Student: What is the target, and where does the binder sit?

Tutor: It is a helicase-associated domain-containing protein from Sinomonas atrocyanea, possibly just one domain of it. The site is mostly helical, with adjoining loops, and offers leucines, several arginines and a few acidic and polar side chains.

Student: The target sequence is: MNRDLHTRFGRDITGLPALRQQGEQEFAARANELSAFMRERDRAPEAAAAHDAAEARLGSWLDGQRAADRRGRLSPHRADALQGVLGRGWSSAR

The starting antibody Fv is: VH: EVQLLESGGGLVQPGGSLRLSCAASGFTFSENPMGWVRQAPGKGLEWVSSISDSGGSTYYADSVKGRFTISRDNSKNTLYLQMNSLRAEDTAVYYCAKFSPYLDSSALDYWGQGTLVTVSS VL: DIQMTQSPSSLSASVGDRVTITCRASQYVSDVLNWYQQKPGKAPKLLIYSASSLLSGVPSRFSGSGSGTDFTLTISSLQPEDFATYYCQQDWDSTDTFGQGTKVEIK

Co-folded model of the target and the binder:
């Protein structure tokens, strides 16, 4: 039934509802990963973590969220979620 | 099905003006930031301008600042680019494109087919 | 201004080949890098956003990696429909700078 959904580039099998779902699922997954990291390490993940690829990836993702917030492209709900995990001043970190 | 249809391209002399339009359908236009990207013949992609979903914020490449004005009419689902003081280096195909409001990066997820602007004496 | 430099500018390959295209930013852009495909006479299409996230419906032979300044697009087994020009684009600052493009041609 759904095999035909994967035969072409996204315009044929992804619409705006599917893109919204993909984006929200990805944000939720990264926010959960960040929350777990904060619980275990009591600090924000760093993109420069040379010996921990998972930390480096999560740190890079967080830097991207900070950049989006500074440019006014981060939704209020996502900014609130990140503030809830990281605390005040989360977007002004270097 | 998202559709973006550009119009208003053509031949114009240096120093002249053109107004490009982009008719949008298949999505809630007023909730989506929009942009213009151009491509000179045989060359790569160049971002030109972007506008917020409400039209309250506008951004321009240095190469067009002061000469081009992006605008939108959310009641008509239409994006505009007013191009003044045109130069030969403005010759390009101009694409209307939609930013995704949902992805982690502000990727241009849907593009029109483009309209050709030729500036020559 | 953030300069985006792609390598190579063009390449020739056969169906079934593994193709690797690189993109280097002149400064740190975290993972906010997107990849687009453009076929002759057509508008670009988004393939990958946030360096490595595959847009739904894009074939799994496409993958992206990297963060910071060095990024890679890989096509694991080139197909006839993949002959196109590929562009990277940073979304770190408001200029949304594109790379100069990499043309993938049939050998």
């Amino acid at each position: 039934m759904n095999r035909d959904l994967h035969t072409r580039f996204g315009r044929d099998i992804t619409g705006l509802p599917a893109l919204r779902q993909q984006g929200e699922q990805e944000f939720a997954a990264r926010a959960n990963e960040l929350s777990a990291f904060m619980r275990e390490r009591d600090r924000a993940p760093e993109a420069a973590a040379a010996h921990d690829a998972a930390e480096a990836r999560l740190g890079s993702w967080l830097d991207g969220q900070r950049a989006a917030d500074r440019r006014g492209r981060l939704s209020p709900h996502r900014a609130d979620a990140l503030q809830g995990v990281l605390g005040r001043g989360w977007s002004s970190a270097r | 099905e998202v559709q973006l249809l550009e119009s208003g391209g053509g031949l114009v002399q240096p120093g002249g003006s053109l107004r490009l339009s982009c008719a949008a359908s298949g999505f809630t236009f007023s909730e989506n930031p929009m942009g213009w990207v151009r491509q000179a013949p045989g060359k790569g992609l160049e971002w030109v301008s972007s506008i917020s979903d409400s039209g309250g914020s506008t951004y321009y490449a240095d190469s067009v600042k002061g000469r081009f004005t992006i605008s939108r009419d959310n009641s008509k689902n239409t994006l505009y680019l007013q191009m003044n003081s045109l130069r030969a280096e403005d010759t390009a195909v101009y694409y209307c494109a939609k930013f995704s409001p949902y992805l982690d990066s502000s990727a241009l997820d849907y593009w029109g087919q483009g309209t050709l602007v030729t500036v020559s004496s | 201004d953030i300069q985006m430099t792609q390598s190579p500018s063009s390449l020739s390959a056969s169906v079934g080949d593994r193709v690797t295209i690189t993109c280097r930013a002149s400064q740190y852009v975290s993972d906010v890098l997107n990849w687009y495909q453009q076929k002759p006479g057509k508008a670009p299409k988004l393939l990958i956003y946030s360096a490595s996230s595959l847009l739904s419906g894009v074939p799994s032979r496409f993958s992206g990696s990297g963060s910071g300044t060095d990024f890679t697009l890989t096509i694991s087994s080139l197909q006839p429909e993949d002959f196109a020009t590929y562009y990277c684009q940073q979304d770190w600052d408001s200029t949304d700078t594109f790379g100069q493009g990499t043309k993938v041609e049939i050998k």

How should I read the results?

Tutor: The structures are computed models, and every effect on binding is a prediction drawn from them, not a measurement. Numbering is sequential along each chain, rather than by an antibody scheme. Binder residues are marked VH or VL; unmarked residues are the target's.

Student: What does VH Y110V + VL Y49L do?

Tutor: It is predicted to bind far worse than the start, which remains the running best. Originally, VH Y110 in CDR-H3 rests against L19, while framework residue VL Y49 lies against Q22 and E26 and hydrogen-bonds to both. The variant cannot be placed reliably, so the cost of losing either ring is only an inference.

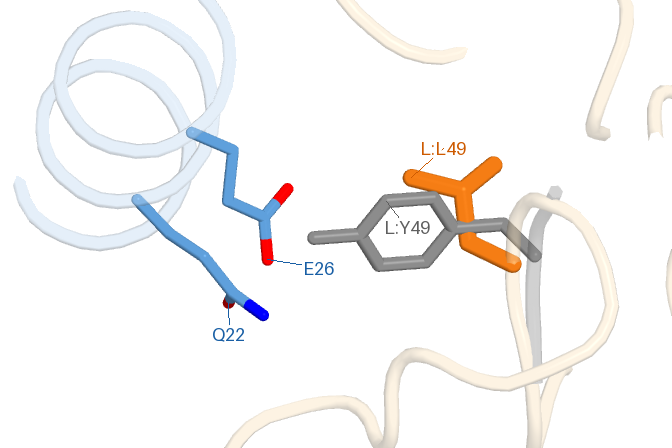
VL Y49L near target Q22 and E26, overlaid on the earlier pose, with the old side chain gray, the new one orange and target residues blue. The close-ups each come from a single predicted structure, whose polar contacts are dashed; the text counts only contacts that most of the models share.

Student: And VH Y102W + VL D96W?

Tutor: Predicted affinity falls steeply. VH Y102 in CDR-H3 hydrogen-bonds to R20 and, through its backbone, R78; VL D96 in CDR-L3 forms a salt bridge with R73. The tryptophans add bulk and remove that charge, but no dependable pose shows which matters.

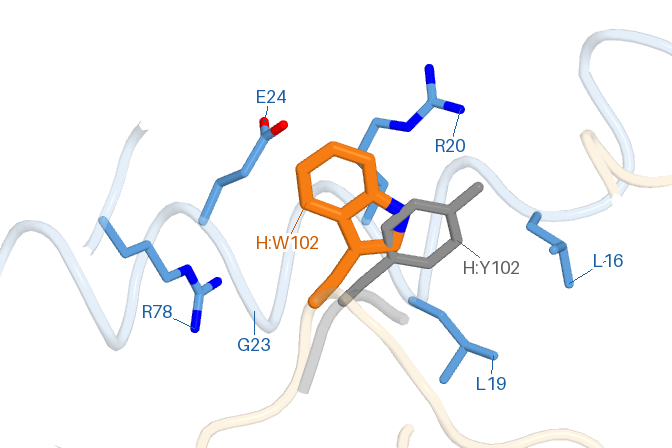
VH Y102W near target L19, R20 and R78.

Student: What about VL W92F + S94E?

Tutor: This is a better predicted binder and becomes the running best. In CDR-L3, the smaller ring of VL F92 still meets A67 but gives up the D63 contact and a backbone hydrogen bond to R71. VL E94, like the serine, only grazes R71. Its charge may suit the nearby arginines, but the contacts don't explain the gain.

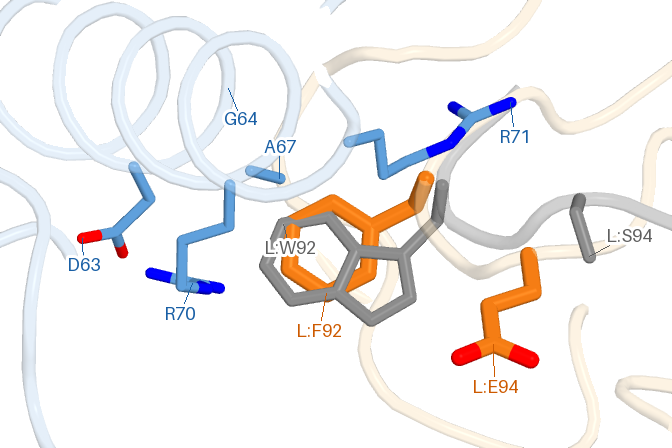
VL W92F + S94E near target D63, A67 and R71.

Student: How does VH S100D + VL Y49H fare?

Tutor: It is a much poorer predicted binder. VH S100 in CDR-H3 brushes L19, whereas aspartate finds no stable partner. VL H49 loses the tyrosine's hold on Q22 and E26, perhaps because it is shorter. New contacts elsewhere do not compensate.

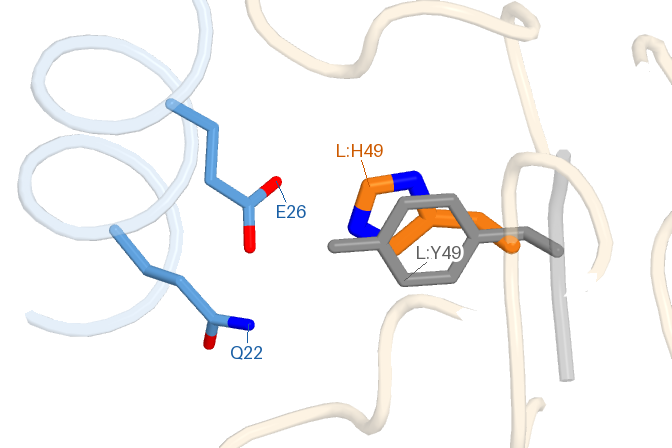
VL Y49H beside target Q22 and E26.

Student: And VL Y28H + F92Y?

Tutor: The pair is predicted to be severely damaging. VL Y28 in CDR-L1 leans on D63 and hydrogen-bonds to it; histidine does neither. VL Y92 only skims D63, A67 and R70, so its added hydroxyl may disturb the fit against A67.

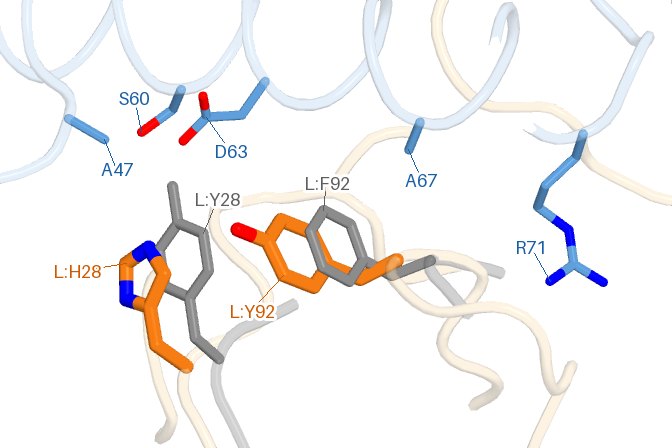
VL Y28H + F92Y near target D63, A67 and R71.

Student: What happens with VL Y28W + Y49W?

Tutor: Predicted affinity falls sharply, and the model settles on no trustworthy arrangement. Both positions stay aromatic, but tryptophan may fail to reproduce the tyrosines' hydrogen bonds to D63, Q22 and E26.

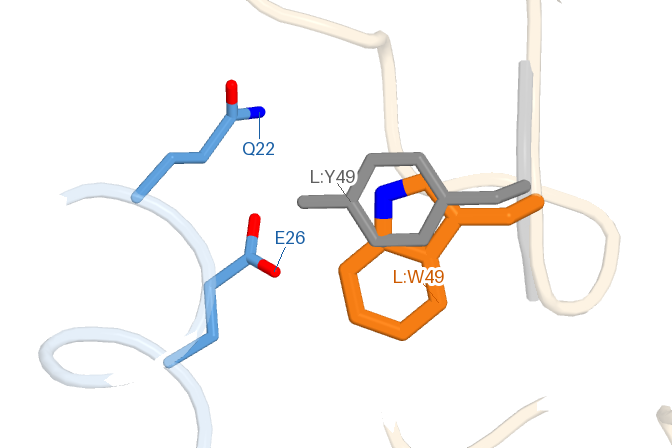
VL Y49W near target Q22 and E26, overlaid on the earlier pose.

Student: What of VL S30T + D91T?

Tutor: It is predicted to be tolerated, without displacing the running best. In CDR-L1, VL T30 trades packing against S60 and D63 for a hydrogen bond to the S60 backbone. In CDR-L3, VL T91 keeps its backbone bond to R71 but loses salt bridges to R71 and R73. Those may be dispensable, or offset by new CDR-H3 hydrogen bonds to Q65 and L16.

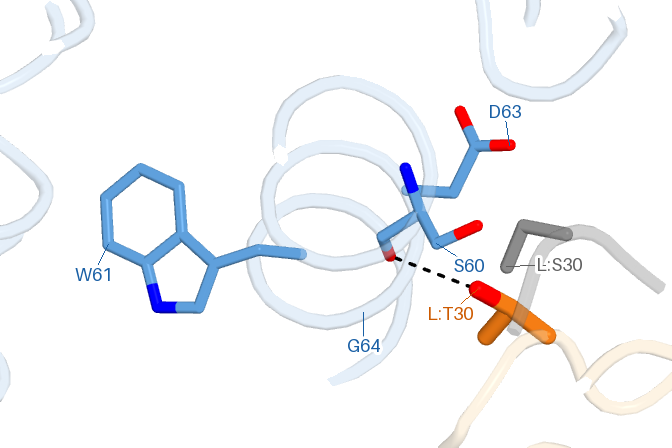
VL S30T near target S60 and D63.

Student: And VH L103R + VL L54R?

Tutor: That design is predicted to bind worse. VH R103 in CDR-H3 retains the L19 contact and adds a backbone bond to R78; VL R54 in CDR-L2 retains its backbone bond to Q22. The contacts leave the loss unexplained, though extra positive charge may suit this arginine-rich site poorly.

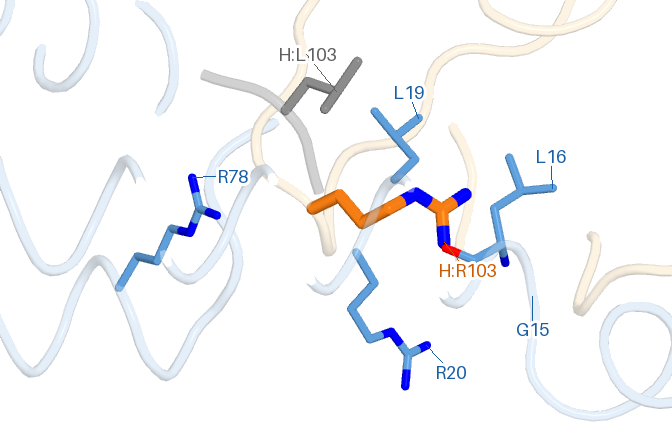
VH L103R near target L19, R20 and R78, with the old binder overlaid on the new pose.

Student: How about VL D31S + L55Y?

Tutor: Predicted affinity is about level, so the running best stands. VL position 31 in CDR-L1 stays at the fringe of S60, while VL Y55 in CDR-L2 loses leucine's contact with L19. The binder shifts, gaining a salt bridge from VH E31 to R20 but parting VL Y28 from D63, among changes that may cancel out.

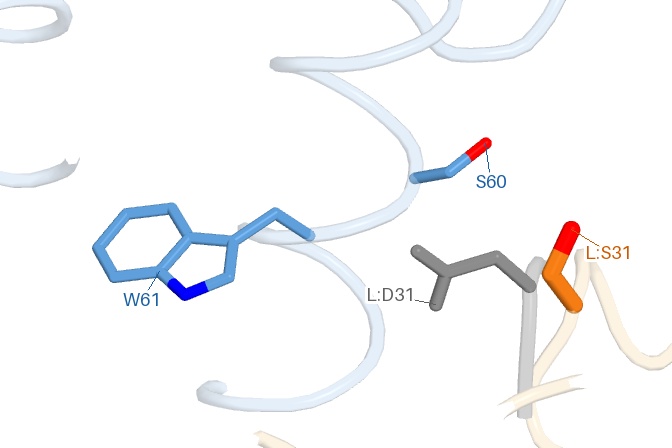
VL D31S beside target S60 and W61.

Student: What comes of VH Y102V + VL Y49F?

Tutor: It is a poorer predicted binder. VH V102 preserves the R20 packing and the backbone bond to R78. VL F49 still lies against Q22 and E26 but, lacking a hydroxyl, hydrogen-bonds to neither. That suggests the hydroxyl matters, although the smaller valine could contribute.

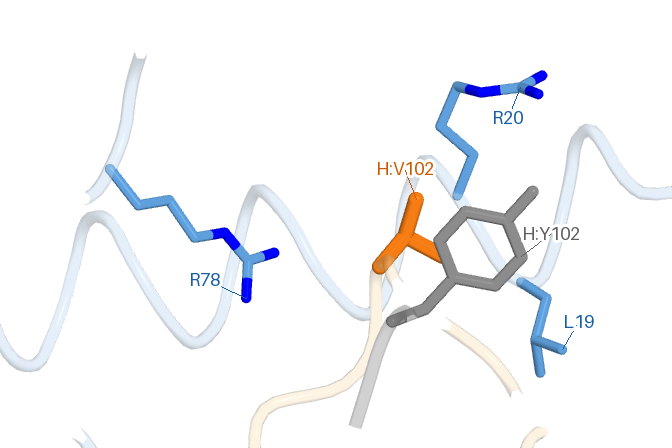
VH Y102V near target L19, R20 and R78.

Student: And VL D31E + D93T?

Tutor: It is predicted to bind about equally well and is not carried forward. The longer VL E31 turns glancing contact with S60 and W61 into packing and adds a backbone bond to S60. VL T93 in CDR-L3 keeps the bond to R71, which uses the binder's backbone and so needs no aspartate.

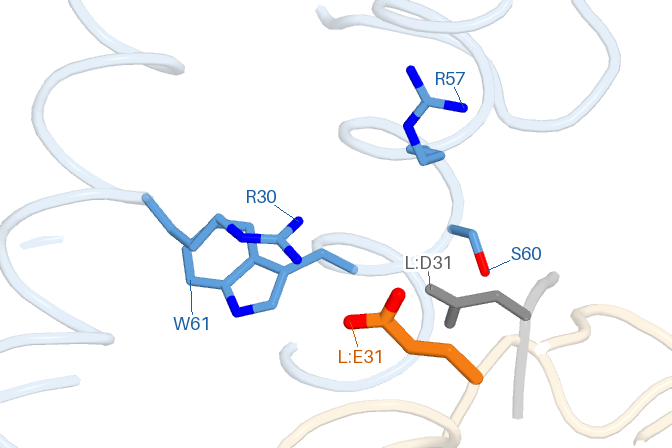
VL D31E near target R30, R57, S60 and W61.

Student: What does VH Y110F + VL D91N do?

Tutor: Predicted affinity rises greatly, making this the running best. VH Y110 by now only brushes L19, whereas phenylalanine nestles against L16 and L19, plausibly a better match for these nonpolar side chains. VL N91 surrenders both salt bridges and the backbone bond, staying only loosely near R71 and R73. Elsewhere, VH D104 gains a hydrogen bond to Q65 and no longer sits close to the like-charged E26. Neither substitution can be credited alone.

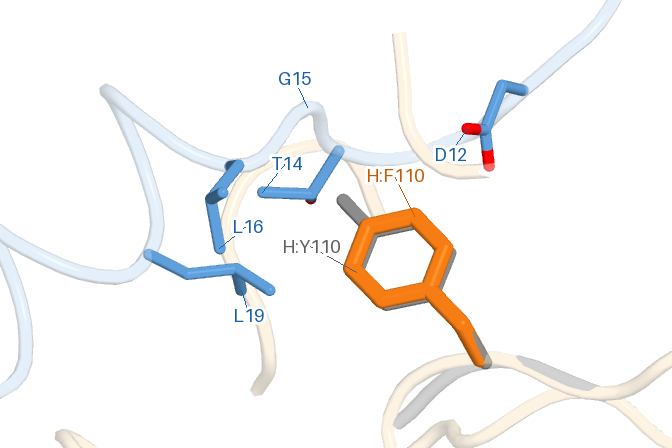
VH Y110F near target L16 and L19, with the old binder overlaid on the new pose.

Student: And VL D31E + Y49L?

Tutor: This is predicted to bind worse. VL E31 gains a backbone bond to S60, but VL L49 hardly reaches Q22 and E26, though VL S53 picks up a bond to E26. Since VL D31E is tolerated in another pairing, losing the tyrosine is the likelier cause.

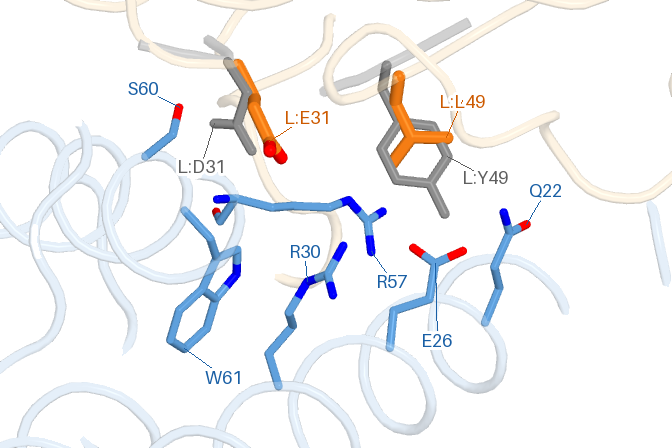
VL D31E + Y49L near target Q22, E26, S60 and W61.

Student: How does VH Y59F + F99R fare?

Tutor: It is predicted to be damaging. VH F59 in CDR-H2 loses the tyrosine's faint contact with R71. In CDR-H3, the ring of VH F99 lies against R73; arginine instead puts two positive charges together, probably causing repulsion.

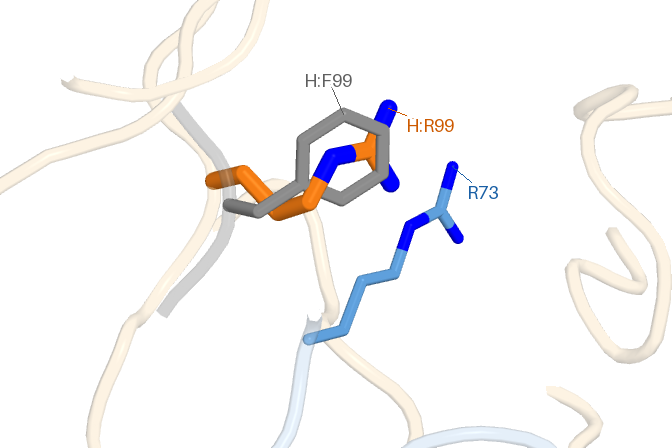
VH F99R beside target R73.

Student: What about VH P33Q + A107P?

Tutor: The pair is predicted to be advantageous and becomes the running best. VH P33 in CDR-H1 scarcely meets R73, whereas glutamine rests against it and hydrogen-bonds to it and to the backbone of R71 and G72. An amide seems well suited to this loop. VH position 107 makes no lasting contact either way, though proline might stiffen CDR-H3.

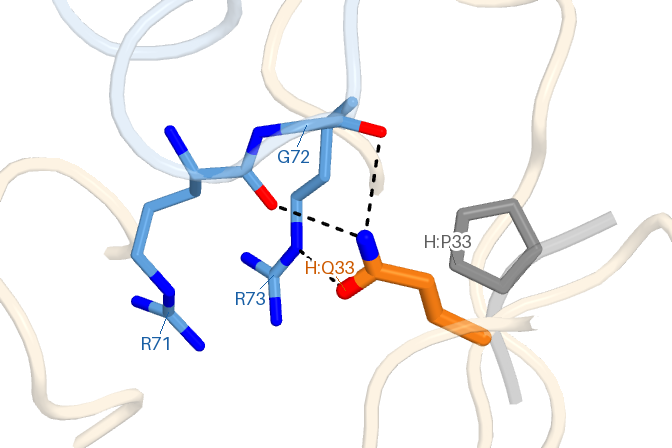
VH P33Q near target R71, G72 and R73.

Student: And VH L103H + VL D93N?

Tutor: Predicted affinity falls. VH H103 keeps the L19 contact and adds a hydrogen bond to its backbone, and VL N93 keeps the backbone bond to R71. VH Q33 loses its bond to R71 while VL T95 gains one. The contacts give no clear cause; losing a nonpolar side chain or a negative charge may matter.

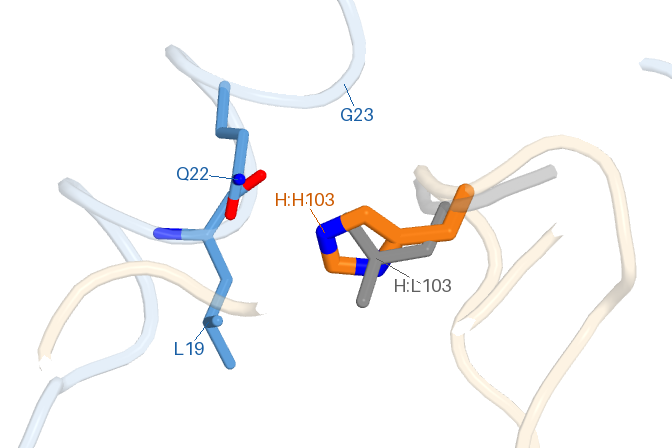
VH L103H near target L19, Q22 and G23.

Student: Which design is best overall?

Tutor: The one carrying VH P33Q + A107P + Y110F and VL D91N + W92F + S94E. It is a far better predicted binder than the start, with a confidently modelled interface.

Its sequence is: VH: EVQLLESGGGLVQPGGSLRLSCAASGFTFSENQMGWVRQAPGKGLEWVSSISDSGGSTYYADSVKGRFTISRDNSKNTLYLQMNSLRAEDTAVYYCAKFSPYLDSSPLDFWGQGTLVTVSS VL: DIQMTQSPSSLSASVGDRVTITCRASQYVSDVLNWYQQKPGKAPKLLIYSASSLLSGVPSRFSGSGSGTDFTLTISSLQPEDFATYYCQQNFDETDTFGQGTKVEIK

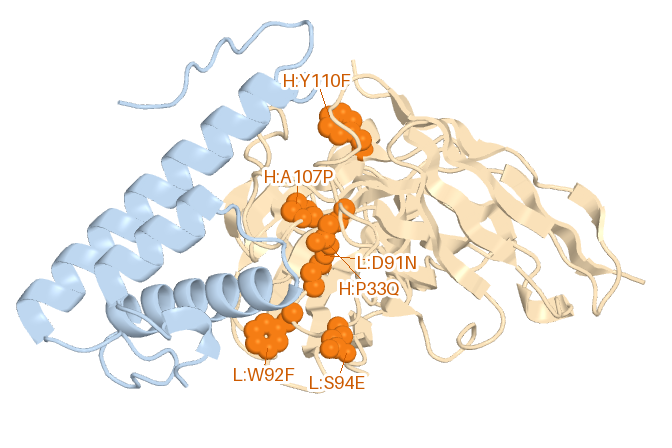
The final complex, with the target pale blue, the binder pale orange and side chains that differ from the start as orange spheres.

Student: So what does this target want from a binder?

Tutor: The predictions favor nonpolar side chains around L16 and L19, notably VH F110 and VH L103, and tyrosine at VL 49, offering both ring and hydroxyl to Q22 and E26. Around R71 to R73, they favor an amide at VH 33, rings at VH 59 and VH 99, and an acid at VL 96, while VL 91 can be neutral. VH Y102 covers R20, VH D104 pairs with R78, VL Y28 bonds to D63, and VL F92 meets A67.

Because substitutions come in pairs, these preferences are inferences. They argue against replacing VL Y49, introducing tryptophan at polar contacts, adding arginine to this arginine-rich interface, or assuming that an extra hydrogen bond raises predicted affinity.